# Exploring a minibinder's interface with dihydrofolate reductase

The target is dihydrofolate reductase from Actinomycetes.

Target sequence: MRKLVYYVAVTLDGFIAAEDGTYDGFLFEGDHMTGIDYPDAVPTQAREALGLRDTPNRHFDTVLMGRNTYEVPGGLPSPYAHLRQIVVSTQVTGTPSDVEVVRSDVAGRVAALKEEDGLDIWLCGGGKLAAELLPQIDALRLKIHPVLFGRGIPLFDGKAGITKFRRTDAQLFESGVSFMTYERN

Starting binder: MRFKDEEERRRFERFLRKRERYFRLLRELEELVKRGEFSEEIKRQLRYLRKAAKVIFDAAQRGYPVRILFMLLETFSREYFKLRKKVYES

A model of the two together, with the target as the first chain:
Amino acid sequence: MRKLVYYVAVTLDGFIAAEDGTYDGFLFEGDHMTGIDYPDAVPTQAREALGLRDTPNRHFDTVLMGRNTYEVPGGLPSPYAHLRQIVVSTQVTGTPSDVEVVRSDVAGRVAALKEEDGLDIWLCGGGKLAAELLPQIDALRLKIHPVLFGRGIPLFDGKAGITKFRRTDAQLFESGVSFMTYERN
Amino acid sequence: MRFKDEEERRRFERFLRKRERYFRLLRELEELVKRGEFSEEIKRQLRYLRKAAKVIFDAAQRGYPVRILFMLLETFSREYFKLRKKVYES
């Protein structure tokens, strides 16, 4: 069965972005830059700019985005054209044919996706969608950076009960970044 | 270039500093590869990084939002460090 994986960078104090949605406070240099080969998570604009357009998917074949994650200023209408693209929103309109908009019962849509054959489902963000889908999340793959934002978009932004995970992988880098995988008990 | 506030201007200035650092790192890697004997695969990957550097420079000139500029720069850095590792392990 395919897994819903929350794959994201996060600060020591639990933020995935600054209040304005920017993430340039994360470390873009260091040995952690070679630690995971996830070309699947590279957006179309960067894949084309860096000659990665035809790189095959290795981990994910589907991306699930909230509205603010999808509507990035200057971004393409199909930001991850190499993946099945699903946007969860009651407000998003005018999307291209390769972008599916889910307006209700996102948990039911995720359950249906998990029953299909394929690679895993990447929950890209943001914190509100992650909180809504917490019961459906099978794993957290966290890139924990040695920084504090102080304020920002939290990893889970909303109602969430106490939920236990088991750590199944840890990679520590000289840069101070740590890649941690937690799976649902 | 016009910015909506001082914070956006400071972010763009941080972008410019990081971009110049990575363009310098690319030039240093290019000099290393030029002086040695490396595969055509490594040379091709290096040419793609040079093209990507031009795309990033052009995007900044066109006034792309700073968030997009950092997304491009992050991906550039990842590909640079992957190639650098291959070069040093050759």
């Amino acid at each position: 069965m395919r897994k819903l994986v929350y794959y994201v960078a996060v600060t020591l104090d639990g933020f995935i972005a600054a209040e304005d949605g920017t993430y340039d406070g994360f470390l873009f240099e260091g040995d952690h830059m070679t630690g995971i080969d996830y070309p699947d998570a590279v957006p179309t604009q960067a894949r084309e700019a860096l000659g990665l357009r035809d790189t095959p998917n290795r981990h994910f074949d589907t991306v699930l985005m909230g509205r603010n994650t999808y509507e990035v200023p200057g971004g393409l209408p199909s930001p991850y054209a190499h993946l099945r693209q699903i946007v969860v929103s009651t407000q998003v309109t005018g999307t291209p044919s390769d972008v599916e908009v889910v307006r209700s019962d996102v948990a039911g849509r995720v359950a249906a996706l998990k029953e299909e054959d394929g690679l895993d489902i990447w929950l890209c963000g943001g914190g509100k969608l992650a909180a809504e889908l917490l019961p459906q999340i099978d794993a957290l793959r966290l890139k924990i950076h040695p920084v504090l934002f102080g304020r920002g978009i939290p990893l889970f932004d909303g109602k969430a009960g106490i939920t236990k995970f088991r750590r199944t992988d840890a990679q520590l880098f000289e840069s101070g970044v740590s890649f941690m995988t937690y799976e649902r008990n | 270039m016009r910015f909506k506030d001082e914070e956006e201007r400071r972010r763009f200035e941080r972008f410019l500093r990081k971009r110049e650092r990575y363009f310098r790192l690319l030039r240093e890697l290019e000099e290393l590869v030029k002086r040695g004997e490396f595969s055509e695969e490594i040379k091709r990957q290096l040419r793609y990084l040079r093209k990507a550097a031009k795309v990033i420079f052009d995007a900044a000139q066109r006034g792309y939002p700073v968030r997009i500029l950092f997304m491009l720069l992050e991906t550039f850095s990842r590909e640079y460090f992957k190639l650098r590792k291959k070069v040093y392990e050759s």

Every structure and outcome here comes from computational prediction, and none has been confirmed by experiment.

## 1. K51R

Q: Binder K51, in helix 2, has no consistent contact with the target. What does K51R do?

A: The calculation strongly disfavors it, and the binder can no longer be placed reliably. The charge is unchanged, and the contacts offer no explanation. The starting design remains the baseline, which changes only when a variant improves on it.

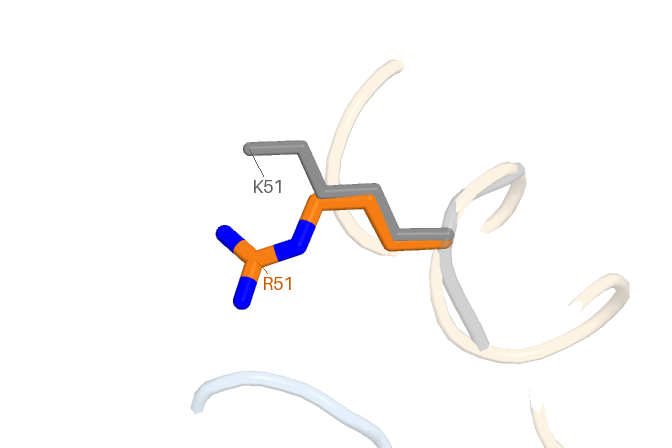
K51R overlaid on the baseline pose, with no target residue in range; close-ups show old side chains in gray, new ones in orange and target residues in blue. The close-ups each come from a single predicted structure, whose polar contacts are dashed; a bond that most other predictions lack is treated as absent in the text.

## 2. E79A/F81M

Q: In helix 3, E79 rests against target L52, and F81 against target E29 and M33. How does E79A/F81M fare?

A: It is strongly disfavored, with no dependable binding position. Shortening one side chain and removing the other's ring may cost packing surface, though either replacement could be responsible.

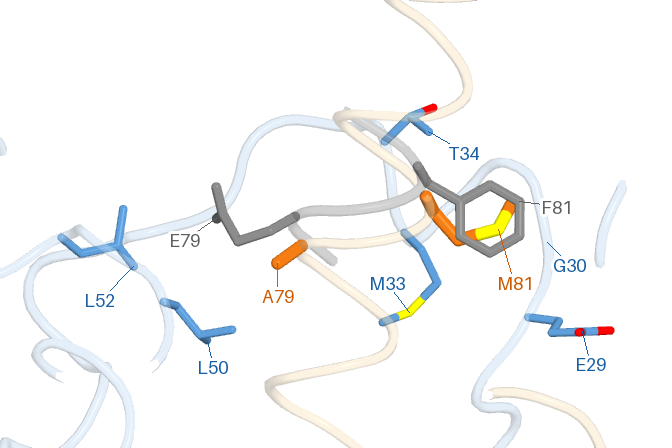
E79A/F81M beside target E29, M33, L50 and L52.

## 3. E7R/F70A/F81Y

Q: E7, in helix 1, lies near the like-charged target D20. F70 covers target D24 and F28, while F81 meets target E29 and M33. What follows from E7R/F70A/F81Y?

A: The calculation goes heavily against it, leaving the pose unresolved. Arginine could complement target D20, but losing the F70 ring or adding a hydroxyl at 81 may outweigh that.

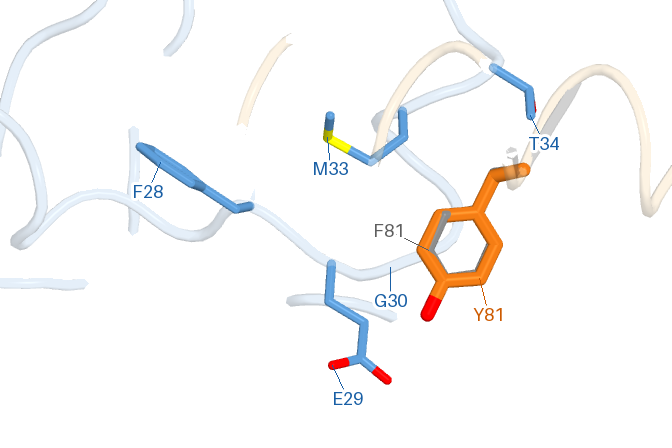
F81Y overlaid on the baseline pose, near target F28, E29 and M33.

## 4. F70A/K82L

Q: In helix 3, F70 lies against target D24 and F28, and K82 forms a salt bridge with target D37. What about F70A/K82L?

A: This pair is strongly disfavored, and its placement is uncertain. It removes both an aromatic contact and a charge pair. F70A appears in two poor variants, but never alone.

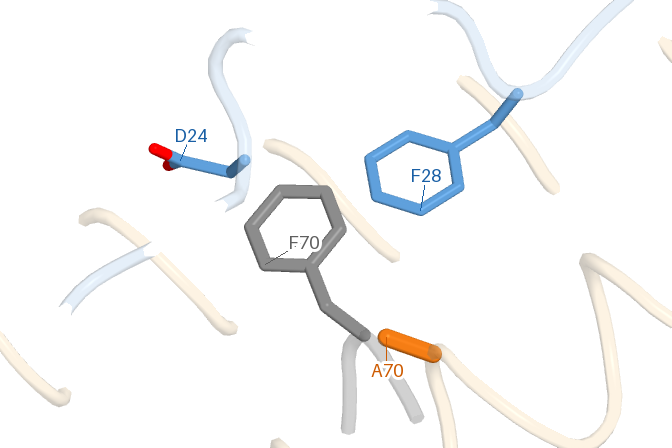
F70A beside target D24 and F28.

## 5. L49P/P65V/E79K

Q: L49, in helix 2, grazes target L50. The loop residue P65 meets target P73 and G74, and E79 touches target L52. How does L49P/P65V/E79K compare?

A: It is heavily disfavored and yields no trustworthy complex. Proline could disrupt helix 2, while valine may loosen the loop. The charge reversal at 79 cannot be judged separately.

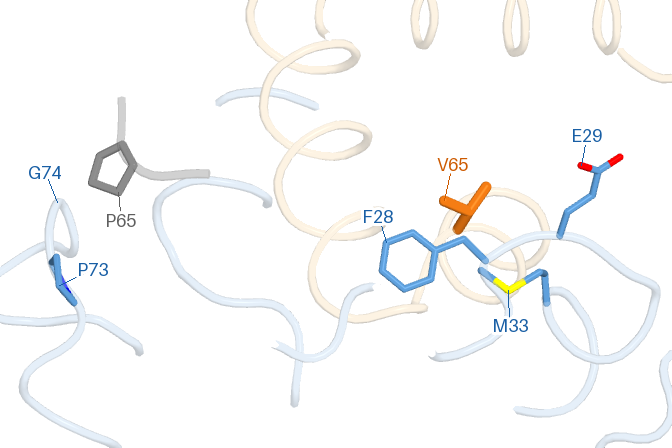
P65V overlaid on the baseline pose, with target P73 and G74.

## 6. A52M/P65I/M71W

Q: A52, in helix 2, touches target L50. P65 meets target P73 and G74, and M71, in helix 3, contacts target P43 and Q45. What does A52M/P65I/M71W do?

A: The calculation strongly disfavors it and cannot settle on a pose. All three side chains grow, so crowding is plausible, although its location is unknown.

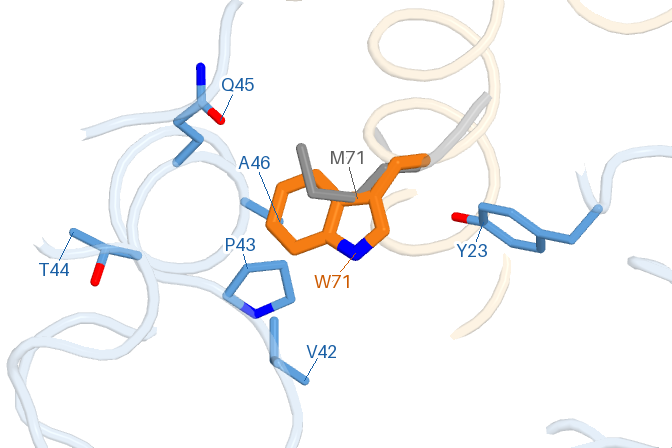
M71W overlaid on the baseline pose, near target Y23, P43 and Q45.

## 7. R21L/L49F/E79P

Q: R21, in helix 1, forms a salt bridge with target E29. L49 brushes target L50, and E79 touches target L52. What comes of R21L/L49F/E79P?

A: The set is strongly disfavored, with no reliable arrangement of the two chains. Leucine cannot keep the salt bridge, and proline may distort helix 3. Either could mask the effect of L49F.

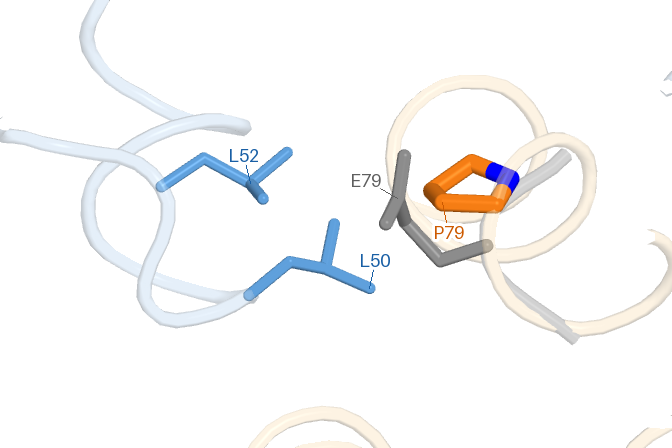
E79P overlaid on the baseline pose, beside target L50 and L52.

## 8. A52W

Q: The methyl group of binder A52 touches target L50. What happens with A52W alone?

A: Tryptophan is heavily disfavored, and the binding position becomes uncertain. Its double ring may be too large for the space beside this target helix.

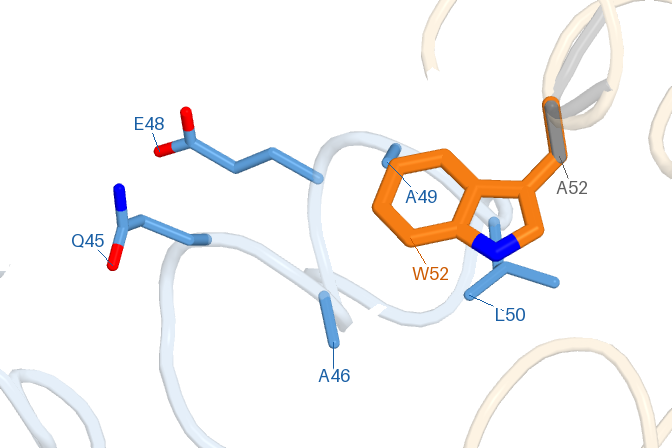
A52W overlaid on the baseline pose, near target A46, A49 and L50.

## 9. R14K

Q: R14, in helix 1, makes a salt bridge with target D24. How does R14K fare?

A: The calculation strongly disfavors it and finds no convincing pose. Lysine keeps the charge, which suggests that arginine's reach or its two-pronged hydrogen bonding matters here.

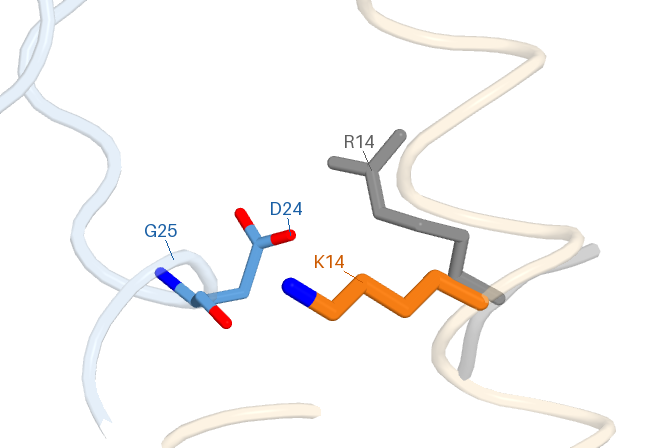
R14K overlaid on the baseline pose, beside target D24 and G25.

## 10. E7S

Q: Binder E7 places its negative charge near target D20. What does E7S change?

A: The calculation is essentially indifferent, so the baseline stays. S7 only skims target D20, and binder R78 gains a salt bridge with target D37. The original repulsion apparently costs little.

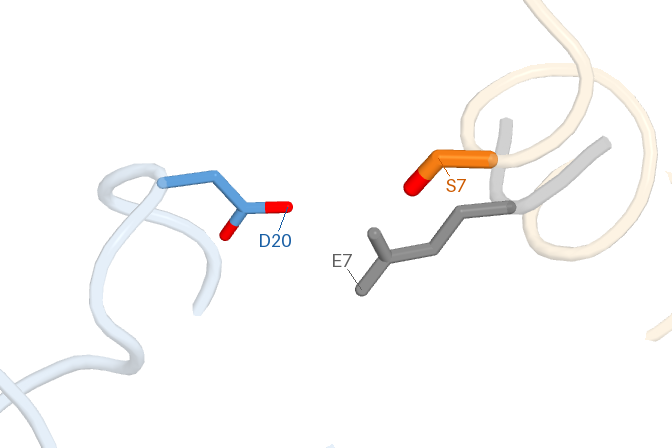
E7S beside target D20.

## 11. A52F

Q: Binder A52 contacts only target L50. How does A52F compare?

A: Phenylalanine is favored by the calculation and enters the baseline. It spans target A46, A49 and L50, probably covering this nonpolar patch without tryptophan's bulk. Other contacts shift too: binder K51 now touches target A49, and binder Y22 moves its hydrogen bond from the backbone of target F28 to target E29.

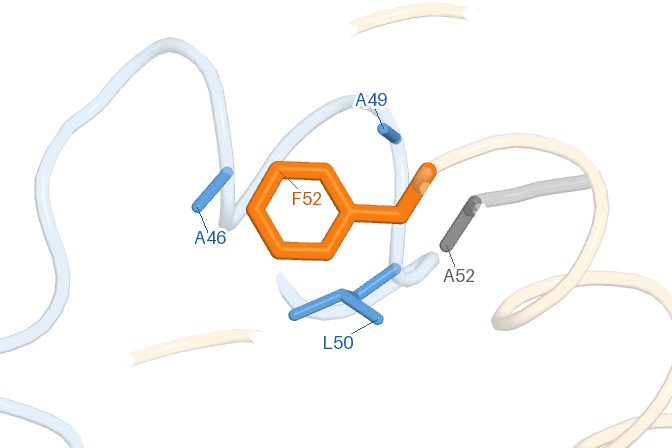
A52F beside target A46, A49 and L50.

## 12. R67H/I68F/F81A

Q: Along helix 3, R67 now touches target G21, I68 target V72, and F81 target E29. What follows from R67H/I68F/F81A?

A: This variant is heavily disfavored and cannot be positioned with confidence. Shorter reach at 67, extra bulk at 68 or the missing ring at 81 could each spoil the fit.

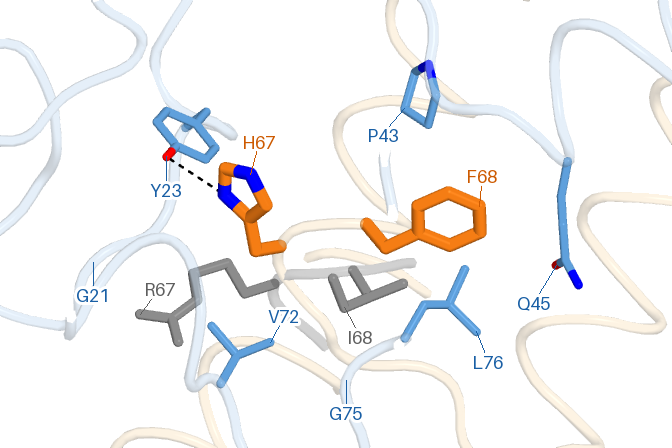
R67H/I68F near target G21, Y23, V72 and L76.

## 13. E74S

Q: E74, in helix 3, lies against target Y23 and F28. What does E74S do?

A: The calculation goes strongly against serine, and the pose is unreliable. Such a short side chain probably cannot cover these aromatic residues.

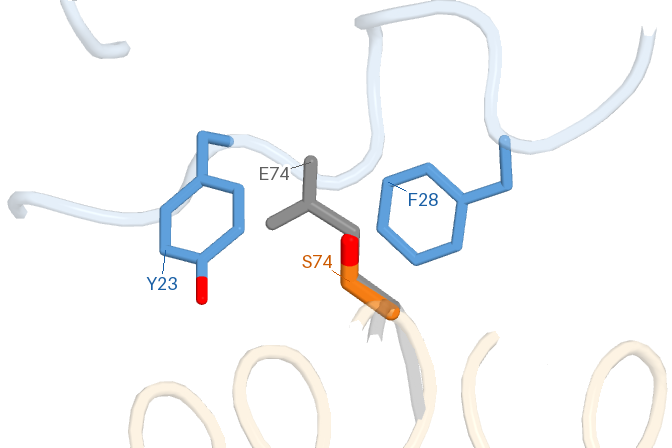
E74S overlaid on the baseline pose, beside target Y23 and F28.

## 14. Y88D

Q: Y88, near the end of helix 3, has no lasting target contact. How does Y88D fare?

A: It is favored and joins A52F in the baseline. D88 makes no regular contact either, and binder K82 loses a hydrogen bond to the backbone of target I36, so the contacts do not explain the gain.

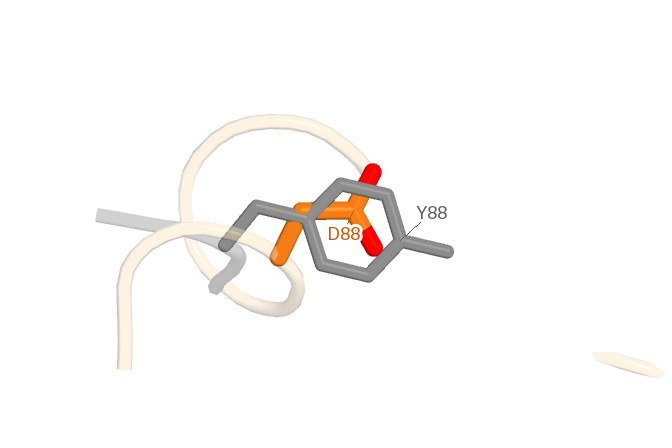
Y88D, with no target residue close enough to draw.

## 15. R78E/E79F

Q: In helix 3, R78 touches target M33, and E79 now meets target L50. What about R78E/E79F?

A: The calculation favors the pair, and both carry forward. E78 rests against target I36, while F79 reaches target V42, L50 and L52. A ring likely suits that hydrophobic cluster better than a carboxylate does, although neither replacement is tested alone.

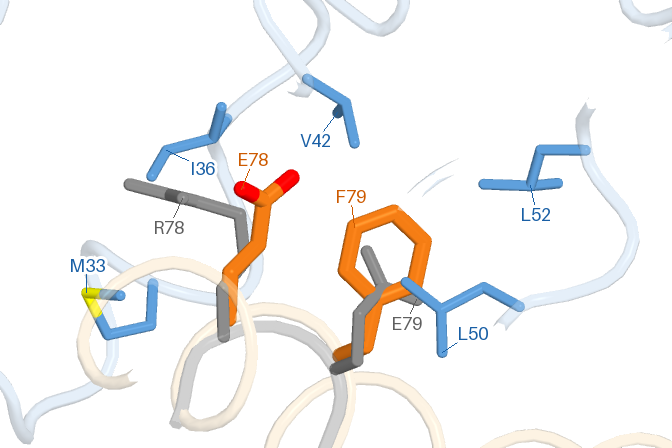
R78E/E79F among target M33, I36, V42, L50 and L52.

## 16. R14F/M71I/E78A

Q: R14 pairs with target D24, and E78 touches target I36. M71 contacts target P43 and has a backbone hydrogen bond with target Y23. What does R14F/M71I/E78A do?

A: It is strongly disfavored, and the binder shifts. F14 lies on target T22, Y23 and D24, I71 meets target P43 and W122, and A78 still touches target I36. Binder R17 takes over the bridge to target D24, but binder R11 loses its bridge to target D20, and binder Y22 its hold on target E29. The new contacts apparently do not make up for these losses.

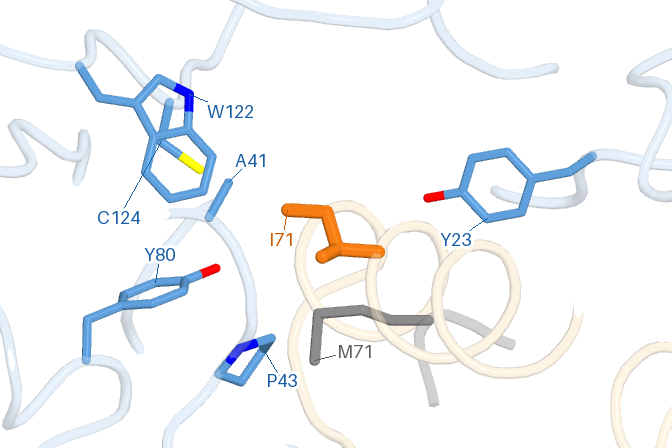
M71I near target Y23, P43 and W122.

## 17. Y22F/K51R/E74Y

Q: Y22, in helix 1, hydrogen-bonds to target E29. K51 touches target A49, and E74 lies against target Y23 and F28. How does Y22F/K51R/E74Y compare?

A: All three enter the baseline, because the calculation favors the set. F22 contacts target F28 and E29, and Y74 covers target F28 and M33, plausibly enclosing the target's ring in nonpolar surface. R51 hydrogen-bonds to the backbones of target E48 and A49.

K51R alone was strongly disfavored in the starting design. Its surroundings may now suit it, or its partners may offset a cost.

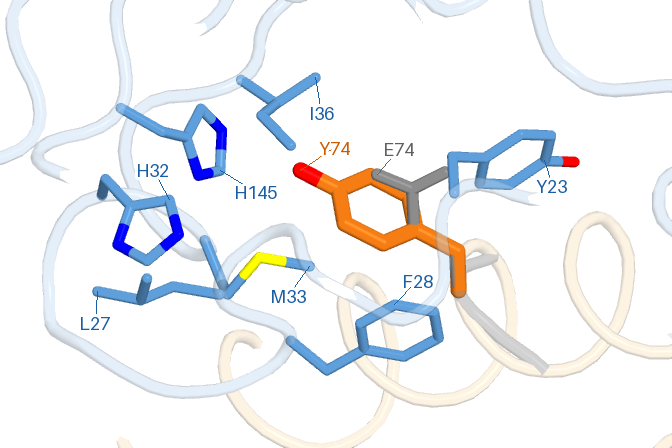
E74Y near target Y23, F28 and M33.

## 18. R14Q/L73E/E78N

Q: R14 bridges to target D24. In helix 3, L73 grazes target F28, and E78 touches target I36. What comes of R14Q/L73E/E78N?

A: It is heavily disfavored. N78 gains hydrogen bonds to the backbones of target M33 and G35, but Q14 hardly reaches target D24, and E73 sets a charge against target F28. Binder R51 and K82 each lose a hydrogen bond to the target backbone. The missing salt bridge is a plausible contributor, in line with the other replacements at 14.

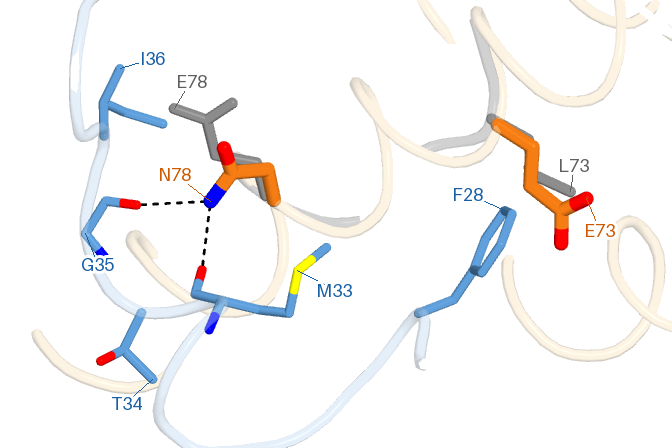
L73E/E78N near target F28, M33, G35 and I36.

## What the predictions favor

The best design is variant 17, which carries Y22F/K51R/A52F/E74Y/R78E/E79F/Y88D. The calculation favors it by a wide margin over the start and models its interface with confidence.

Final binder: MRFKDEEERRRFERFLRKRERFFRLLRELEELVKRGEFSEEIKRQLRYLRRFAKVIFDAAQRGYPVRILFMLLYTFSEFYFKLRKKVDES

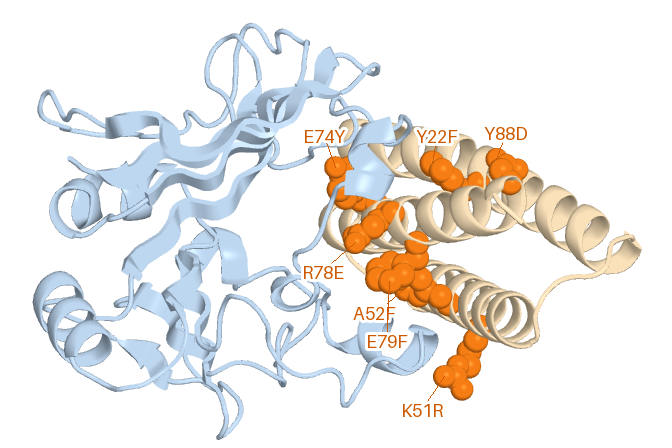
The final complex, with the target in pale blue, the binder in pale orange and the replaced side chains as orange spheres.

The predictions favor aromatic side chains over two nonpolar regions of the target. Binder F52 and F79 cover the patch formed by target V42, A46, A49, L50 and L52. Binder F22, F70, Y74 and F81 gather around target F28 and M33. Of these, only F52 is shown to help as a single replacement.

Arginines supply the modelled salt bridges, with binder R11, R14 and R21 pairing with target D20, D24 and E29. Binder R51 and R67 hydrogen-bond to the target backbone, while binder P65, I68 and M71 add nonpolar contacts near target P73, V72 and P43. Aspartate at binder position 88 is favored for reasons that remain unclear.

The clearest replacements to avoid are lysine at 14, tryptophan at 52 and serine at 74. Helix prolines and changes to binder P65, F70, M71 or F81 also appear only in disfavored variants, but always alongside other replacements, so those warnings are less certain.